# Mutating a nanobody against an archaeal KH-domain protein

A surface that mixes lysine and arginine with aliphatic side chains poses a double problem: a binder must cover hydrophobic groups without stranding charges away from water. The target here, a putative RNA-binding KH-domain protein from Archaeoglobales, offers such a surface, and the binder is a 120-residue nanobody. All structures and outcomes below are computed predictions, with no experimental check.

Target sequence: MRKSLPERISTINIGKNGLTENVIKEINFQLEKRGVVKVKLLRSFRESTGRDRKELAREVEKNINGRLVSLRGMVLTFVK

Starting nanobody: EVQLVESGGGLVQAGGSLRLSCAASGFTGEIIAPTWYRQAPGKEREWVAAIIFNGGTNYADSVKGRFTISRDNSKNTVYLQMNSLKPEDTAVYYCNVVVEDSSGESALYWGQGTQVTVSS

Backbone model:
Amino acid sequence: MRKSLPERISTINIGKNGLTENVIKEINFQLEKRGVVKVKLLRSFRESTGRDRKELAREVEKNINGRLVSLRGMVLTFVK
Amino acid sequence: EVQLVESGGGLVQAGGSLRLSCAASGFTGEIIAPTWYRQAPGKEREWVAAIIFNGGTNYADSVKGRFTISRDNSKNTVYLQMNSLKPEDTAVYYCNVVVEDSSGESALYWGQGTQVTVSS
Repeated sequence: MRKSLPERISTINIGKNGLTENVIKEINFQLEKRGVVKVKLLRSFRESTGRDRKELAREVEKNINGRLVSLRGMVLTFVK
Repeated sequence: EVQLVESGGGLVQAGGSLRLSCAASGFTGEIIAPTWYRQAPGKEREWVAAIIFNGGTNYADSVKGRFTISRDNSKNTVYLQMNSLKPEDTAVYYCNVVVEDSSGESALYWGQGTQVTVSS
């Protein structure tokens, strides 16, 4: 069979304004469109909450239509 | 270069079983989020099953209790065990995976598909 070609994965940043409704919609759009999305927890977001990355990752997961499959540094990967 | 090769499809009577395989090669990194999708003629591709964070599994409602996703990391292979097959399960089945390298860069790859046909 022919080699598999990669699909581009979008990265959506969460900054000091946090996990807003617009950010949630953008994440869900990428999950529906491509089946996968990366979410980067910017320093301004992390410092504004005082919560660790696992707590923040679970909060993001609760609010989107996807499942966490990787947590590396401050970048999350979710799949549909 | 990354290759995903599905196999194990075929023609089976309703109530029967098939085991699909998705063998991955040509990468340097870790396979994450192995997932099976299917597409029946005239329909949109639908999600079927996935292995998620920490090894848990998740299934579409239409296949819960009948299908089981698993993986064998020593062979870089993902499986879909399909039991109690129904004519409605007839579709081309695709695996897809995210491959993540040590730097955290990743990409999504699809296989070519394998046909499953369930006769009544």

Residues are numbered sequentially along each chain, not by an antibody scheme. Each step mutates the best design so far, the incumbent, and is compared with it.

## Step 1: S103G

S103G leaves predicted affinity about the same, and the starting design remains the incumbent. The mutation removes a small polar side chain from CDR3, but neither version docks convincingly, so there are no contacts to compare.

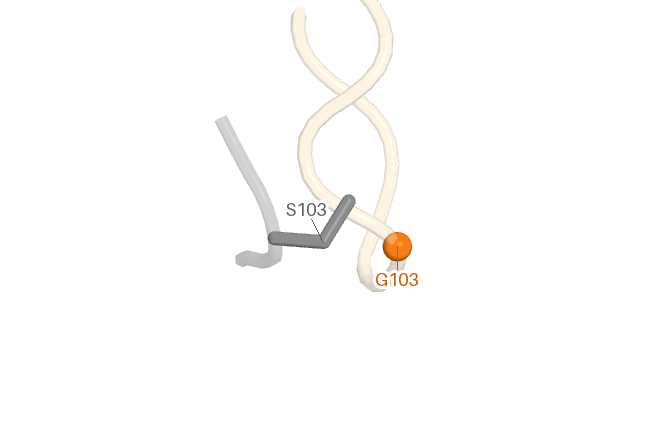
S103G, with the old binder laid onto the new pose, the old side chain gray and the new residue orange; target residues, otherwise blue, are too distant to draw. Here and below, any dashes link polar atoms that lie close in one sampled model; some don't hold up in repeat predictions, and the text doesn't count them.

## Step 2: A33I

With A33I, predicted affinity falls. Isoleucine adds branched hydrophobic bulk to CDR1, but without a reliable binding mode the cause is unclear. Alanine stays.

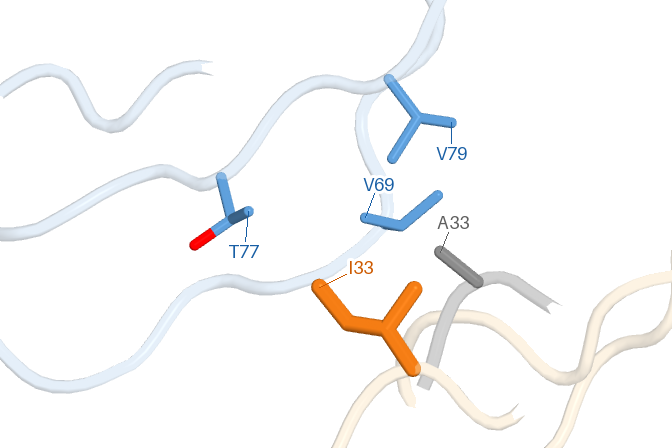
A33I with target Val69, Thr77 and Val79.

## Step 3: A33L

Predicted affinity also falls with A33L. Moving the branch one carbon farther from the backbone still gives no settled complex, and the mutation is dropped.

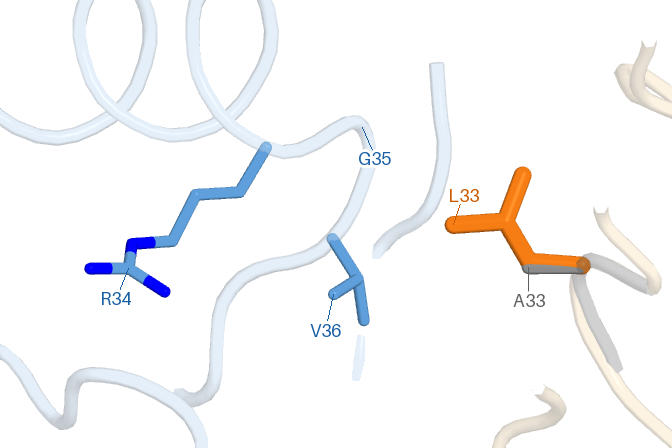
A33L with target Arg34, Gly35 and Val36, the old binder laid onto the new pose.

## Step 4: I52Y/E105N/L108M

With I52Y/E105N/L108M, predicted affinity rises sharply, and this design becomes the incumbent. A defined complex now appears. In CDR2, Tyr52 lies against target Arg67 and Val79 and hydrogen-bonds to the backbone of target Lys80, using both a broad ring and a polar tip that isoleucine lacks.

In CDR3, Met108 rests on target Glu7 and Val36 and forms a main-chain hydrogen bond with that glutamate. Its flexible side chain may mould to this partly hydrophobic patch. Binder Asn105 makes no lasting contact. Because the mutations arrive together, none can take the credit alone.

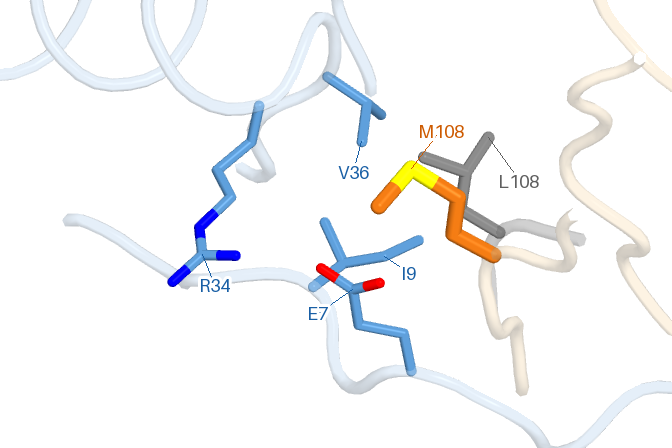
L108M with target Glu7, Ile9, Arg34 and Val36.

## Step 5: Y52T/S103G/M108H

Y52T/S103G/M108H makes predicted affinity fall steeply and is discarded. The complex is no longer well defined. Threonine is probably too short to span target Arg67 and Val79, and histidine brings polarity toward target Val36, but the effects cannot be separated here.

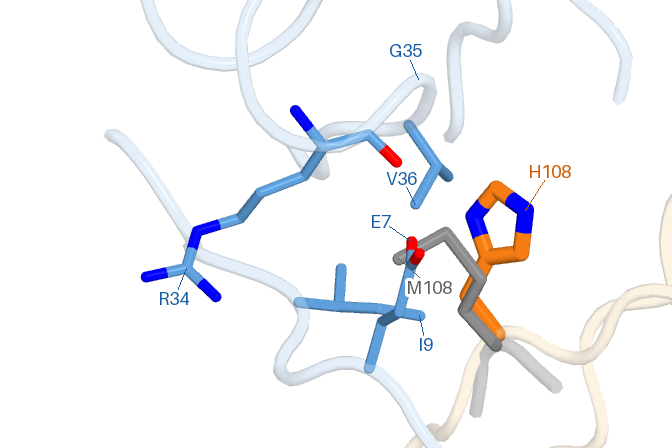
M108H with target Glu7, Ile9, Arg34, Gly35 and Val36.

## Step 6: Y52Q

With Y52Q alone, predicted affinity falls sharply, and reliable docking is lost. Glutamine can hydrogen-bond but has no ring to lay across target Arg67 and Val79, which suggests that a polar tip is not enough. Tyrosine stays.

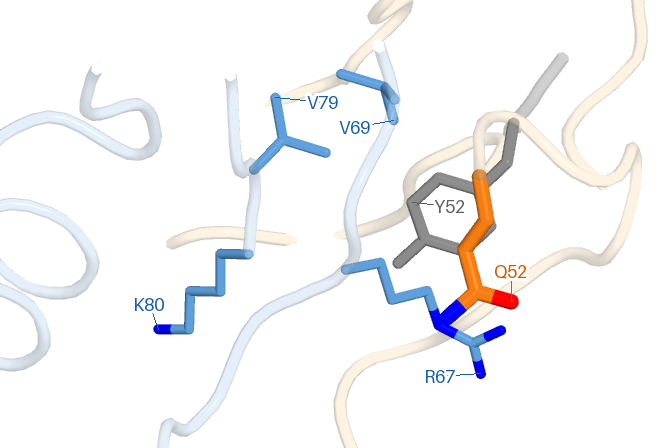
Y52Q laid onto the earlier pose, with target Arg67, Val69, Val79 and Lys80.

## Step 7: A33F

A33F brings a fall in predicted affinity and is not kept. Phenylalanine touches target Val79, as alanine does, and finds no additional partner. Since isoleucine and leucine also lose in the starting design, this CDR1 position seems to favor a small side chain.

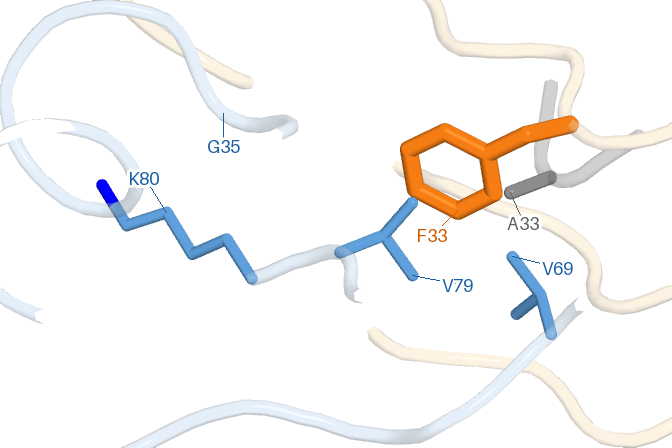
A33F with target Gly35, Val69, Val79 and Lys80.

## Step 8: E100W

Predicted affinity falls heavily with E100W. In the incumbent, CDR3 Glu100 hydrogen-bonds to target Ser70 and forms a salt bridge with target Arg72. Tryptophan lies against both but makes neither bond, and the backbone of binder Ser102 also loses its bond to that arginine.

New contacts elsewhere, from binder Leu4 to target Ser4 and binder Met108 to target Ile9, do not compensate. This patch appears to value a complementary charge over bulk, and glutamate stays.

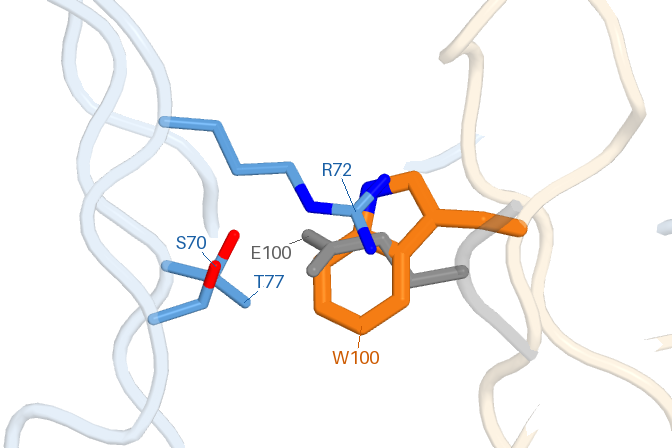
E100W with target Ser70, Arg72 and Thr77.

## Step 9: E100A/S102G/S103P

With E100A/S102G/S103P, predicted affinity falls, so the incumbent holds. Binder Ala100 loses the glutamate's contacts, while Gly102 and Pro103 only graze target Arg72, leaving it without the salt bridge or the backbone hydrogen bond. The same contacts with target Ser4 and Ile9 appear as in step 8. The result fits a role for polar bonds to the arginine, though glycine and proline may also alter the loop's shape.

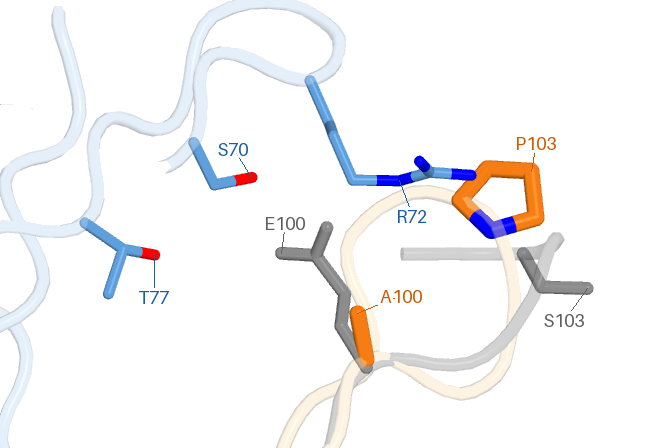
E100A and S103P with target Ser70, Arg72 and Thr77.

## Step 10: V98L/S102N/Y109R

V98L/S102N/Y109R produces a large fall in predicted affinity and is rejected. In the incumbent's CDR3, Val98 covers target Ile9 and Val36, Ser102 bonds to target Arg72, and Tyr109 lies along target Ser4, Leu5 and Pro6. The variant has no dependable placement, so the damage cannot be traced to one mutation.

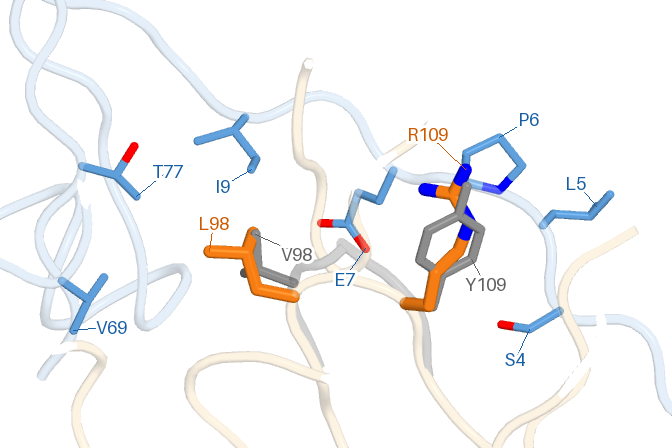
V98L and Y109R laid onto the earlier pose, with target residues including Ser4, Leu5, Pro6 and Ile9.

## Step 11: S102D/S106V/M108I

Predicted affinity falls steeply with S102D/S106V/M108I, and the incumbent stands. Docking again becomes uncertain. Binder Val106 lacks the hydroxyl with which serine can bond to target Lys38, and branched Ile108 may fit target Glu7 and Val36 less easily than methionine. Placing an aspartate near target Arg72 does not rescue the combination.

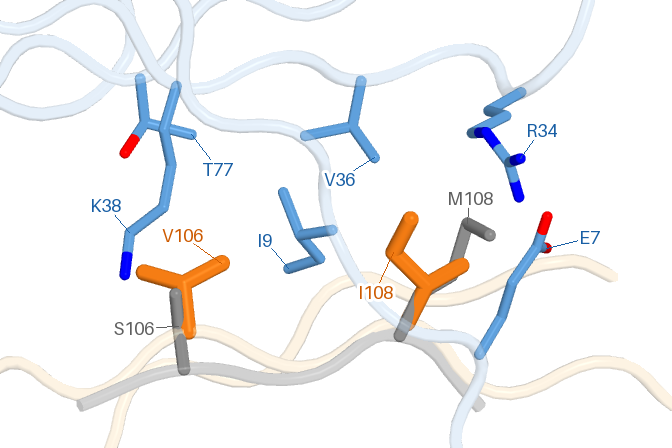
M108I and S106V with target residues including Glu7, Ile9, Val36 and Lys38.

## Step 12: S103A

S103A leaves predicted affinity essentially level and is not adopted. Serine and alanine both merely brush target Arg72, so this CDR3 hydroxyl seems to contribute little.

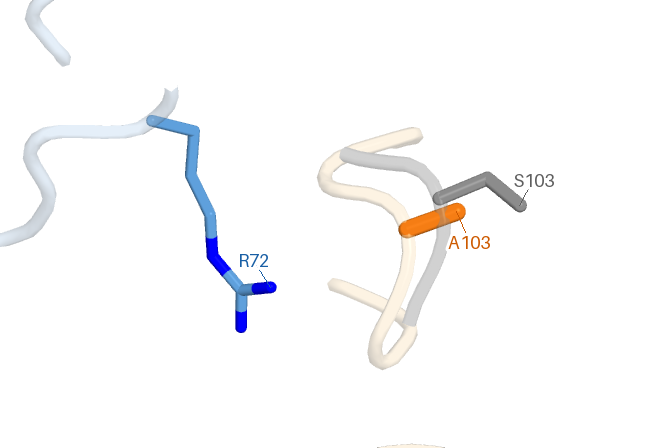
S103A with target Arg72.

## Step 13: I32L

With I32L, predicted affinity rises, giving a new incumbent. In CDR1, Ile32 only skims target Val69, Ser70 and Thr77, whereas Leu32 settles against that valine. The side chains are isomers, so the gain probably comes from shape, with leucine's more distant branch better placed to meet the target strand.

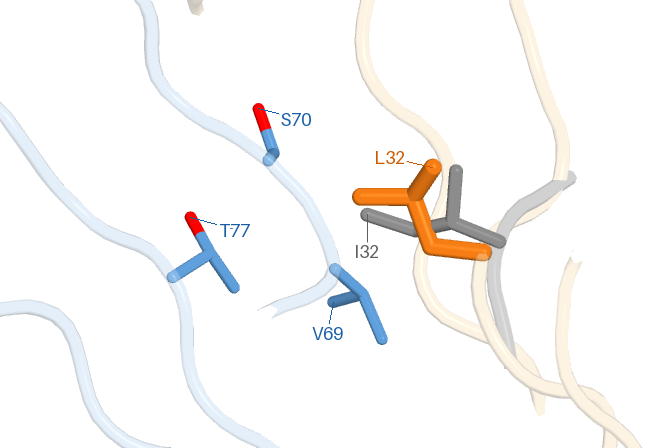
I32L with target Val69, Ser70 and Thr77.

## Step 14: A107Y

A107Y makes predicted affinity fall, and alanine is retained. Either CDR3 side chain sits against target Pro6, and the variant even gains a bond from the backbone of binder Gly104 to target Lys38. The contacts do not explain the loss.

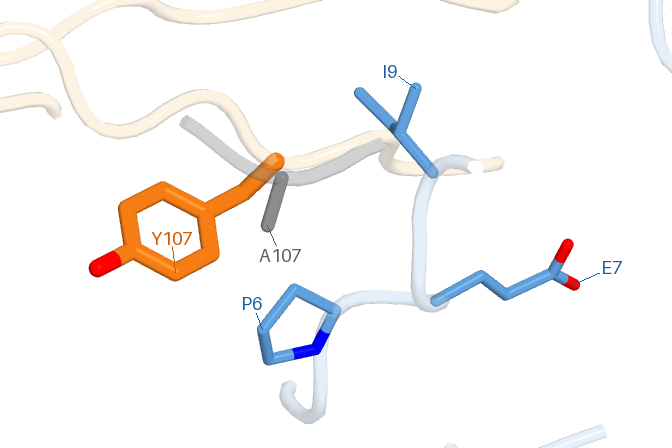
A107Y with target Pro6, Glu7 and Ile9.

## Step 15: S106V

With S106V alone, predicted affinity falls sharply. Valine trades serine's hydrogen bond to target Lys38 for nonpolar contact with that lysine and target Ile9. Binder Glu100 also loses its salt bridge to target Arg72, and binder Ala107 leaves target Pro6. Serine, which stays, may therefore help position much of CDR3.

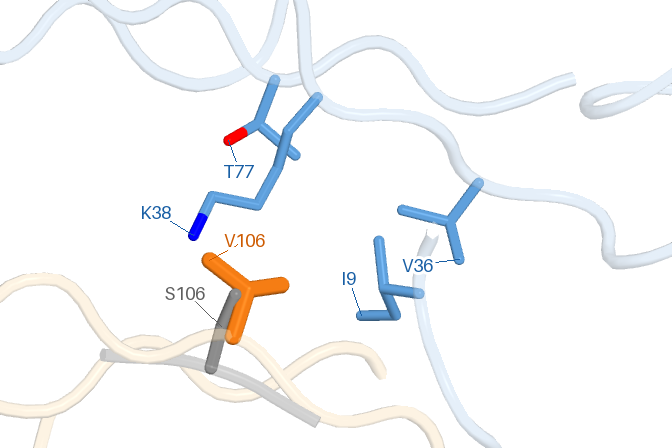
S106V with target Ile9, Val36, Lys38 and Thr77.

## Step 16: Y52R

Y52R causes a large fall in predicted affinity and is dropped. No trustworthy complex remains. Arginine would bring positive charge near target Arg67 and Lys80, but neutral glutamine also fails here, so loss of the aromatic ring is the likelier shared cause.

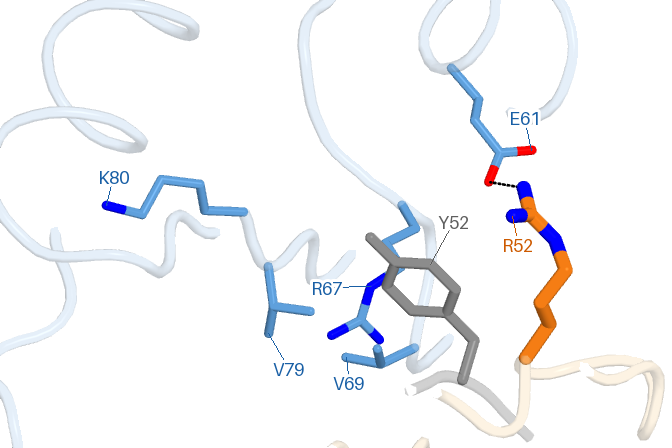
Y52R laid onto the earlier pose, with target Glu61, Arg67, Val69, Val79 and Lys80.

## Step 17: M108H

With M108H alone, predicted affinity falls far below the incumbent's. Histidine keeps methionine's contacts, adds a hydrogen bond to target Glu7 and reaches target Ile9. However, binder Ala107 loses target Pro6, and binder Tyr109 loses target Leu5. The rigid, polar ring may gain its own contacts at its neighbors' expense. Methionine stays.

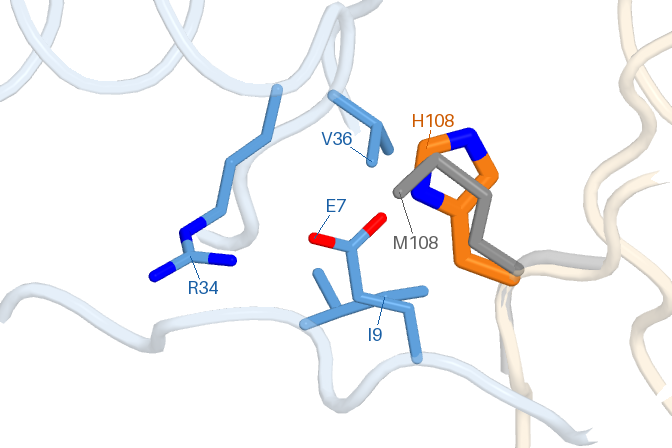
M108H with target Glu7, Ile9, Arg34 and Val36.

## Step 18: Y109R

Predicted affinity falls heavily with Y109R, which is rejected. Tyrosine lies along target Ser4, Leu5 and Pro6, whereas arginine finds no stable partner and the nanobody docks differently. Aromatic rings pair well with proline and leucine, so this one plausibly helps set the binding orientation.

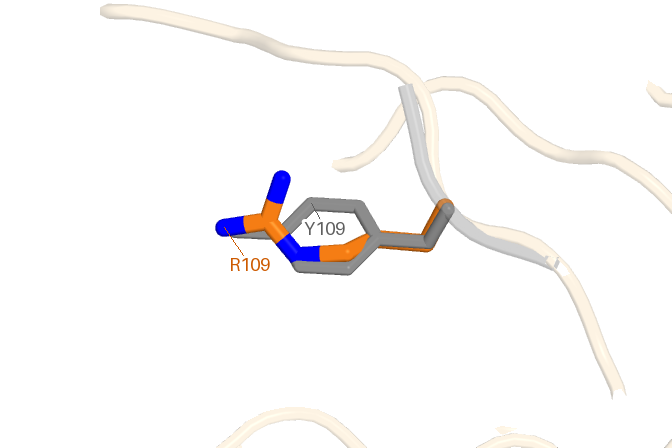
Y109R, the old binder laid onto the new pose, with no target residue near enough to draw.

## The design carrying I32L/I52Y/E105N/L108M

The best design overall is the incumbent from step 13. Its predicted affinity is far above that of the starting nanobody, and its interface is modelled with moderate confidence.

Final sequence: EVQLVESGGGLVQAGGSLRLSCAASGFTGEILAPTWYRQAPGKEREWVAAIYFNGGTNYADSVKGRFTISRDNSKNTVYLQMNSLKPEDTAVYYCNVVVEDSSGNSAMYWGQGTQVTVSS

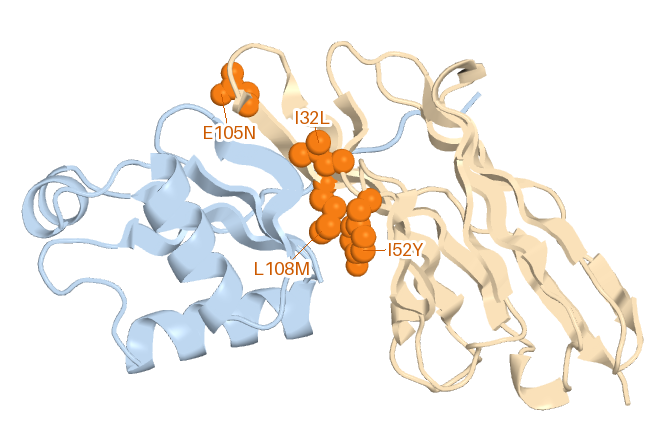
The whole final complex, with the target pale blue, the binder pale orange and the side chains that differ from the start as orange spheres.

## What this target wants from a binder

Along the target's C-terminal strands, the predictions favor well-shaped nonpolar contact: an aromatic Tyr52 across target Arg67 and Val79, Leu32 against target Val69, and a small Ala33 beside target Val79. For the nearby basic residues they favor polar partners, with acidic Glu100 facing target Arg72 and the small hydroxyl-bearing Ser106 facing target Lys38.

Toward the target's N-terminal loop, they favor a flexible, hydrophobic Met108 between a small Ala107 and an aromatic Tyr109 in CDR3. Binder Val98 adds hydrophobic contact, and framework Val2 and Trp110 hydrogen-bond to the loop, though none of these is tested alone.

The predictions argue against adding bulk at binder positions 33 and 107, removing the rings at 52 and 109, placing histidine at 108, or trading the polar bonds at 100 and 106 for hydrophobic contact. An added contact is not enough to raise predicted affinity, especially when neighboring residues lose theirs.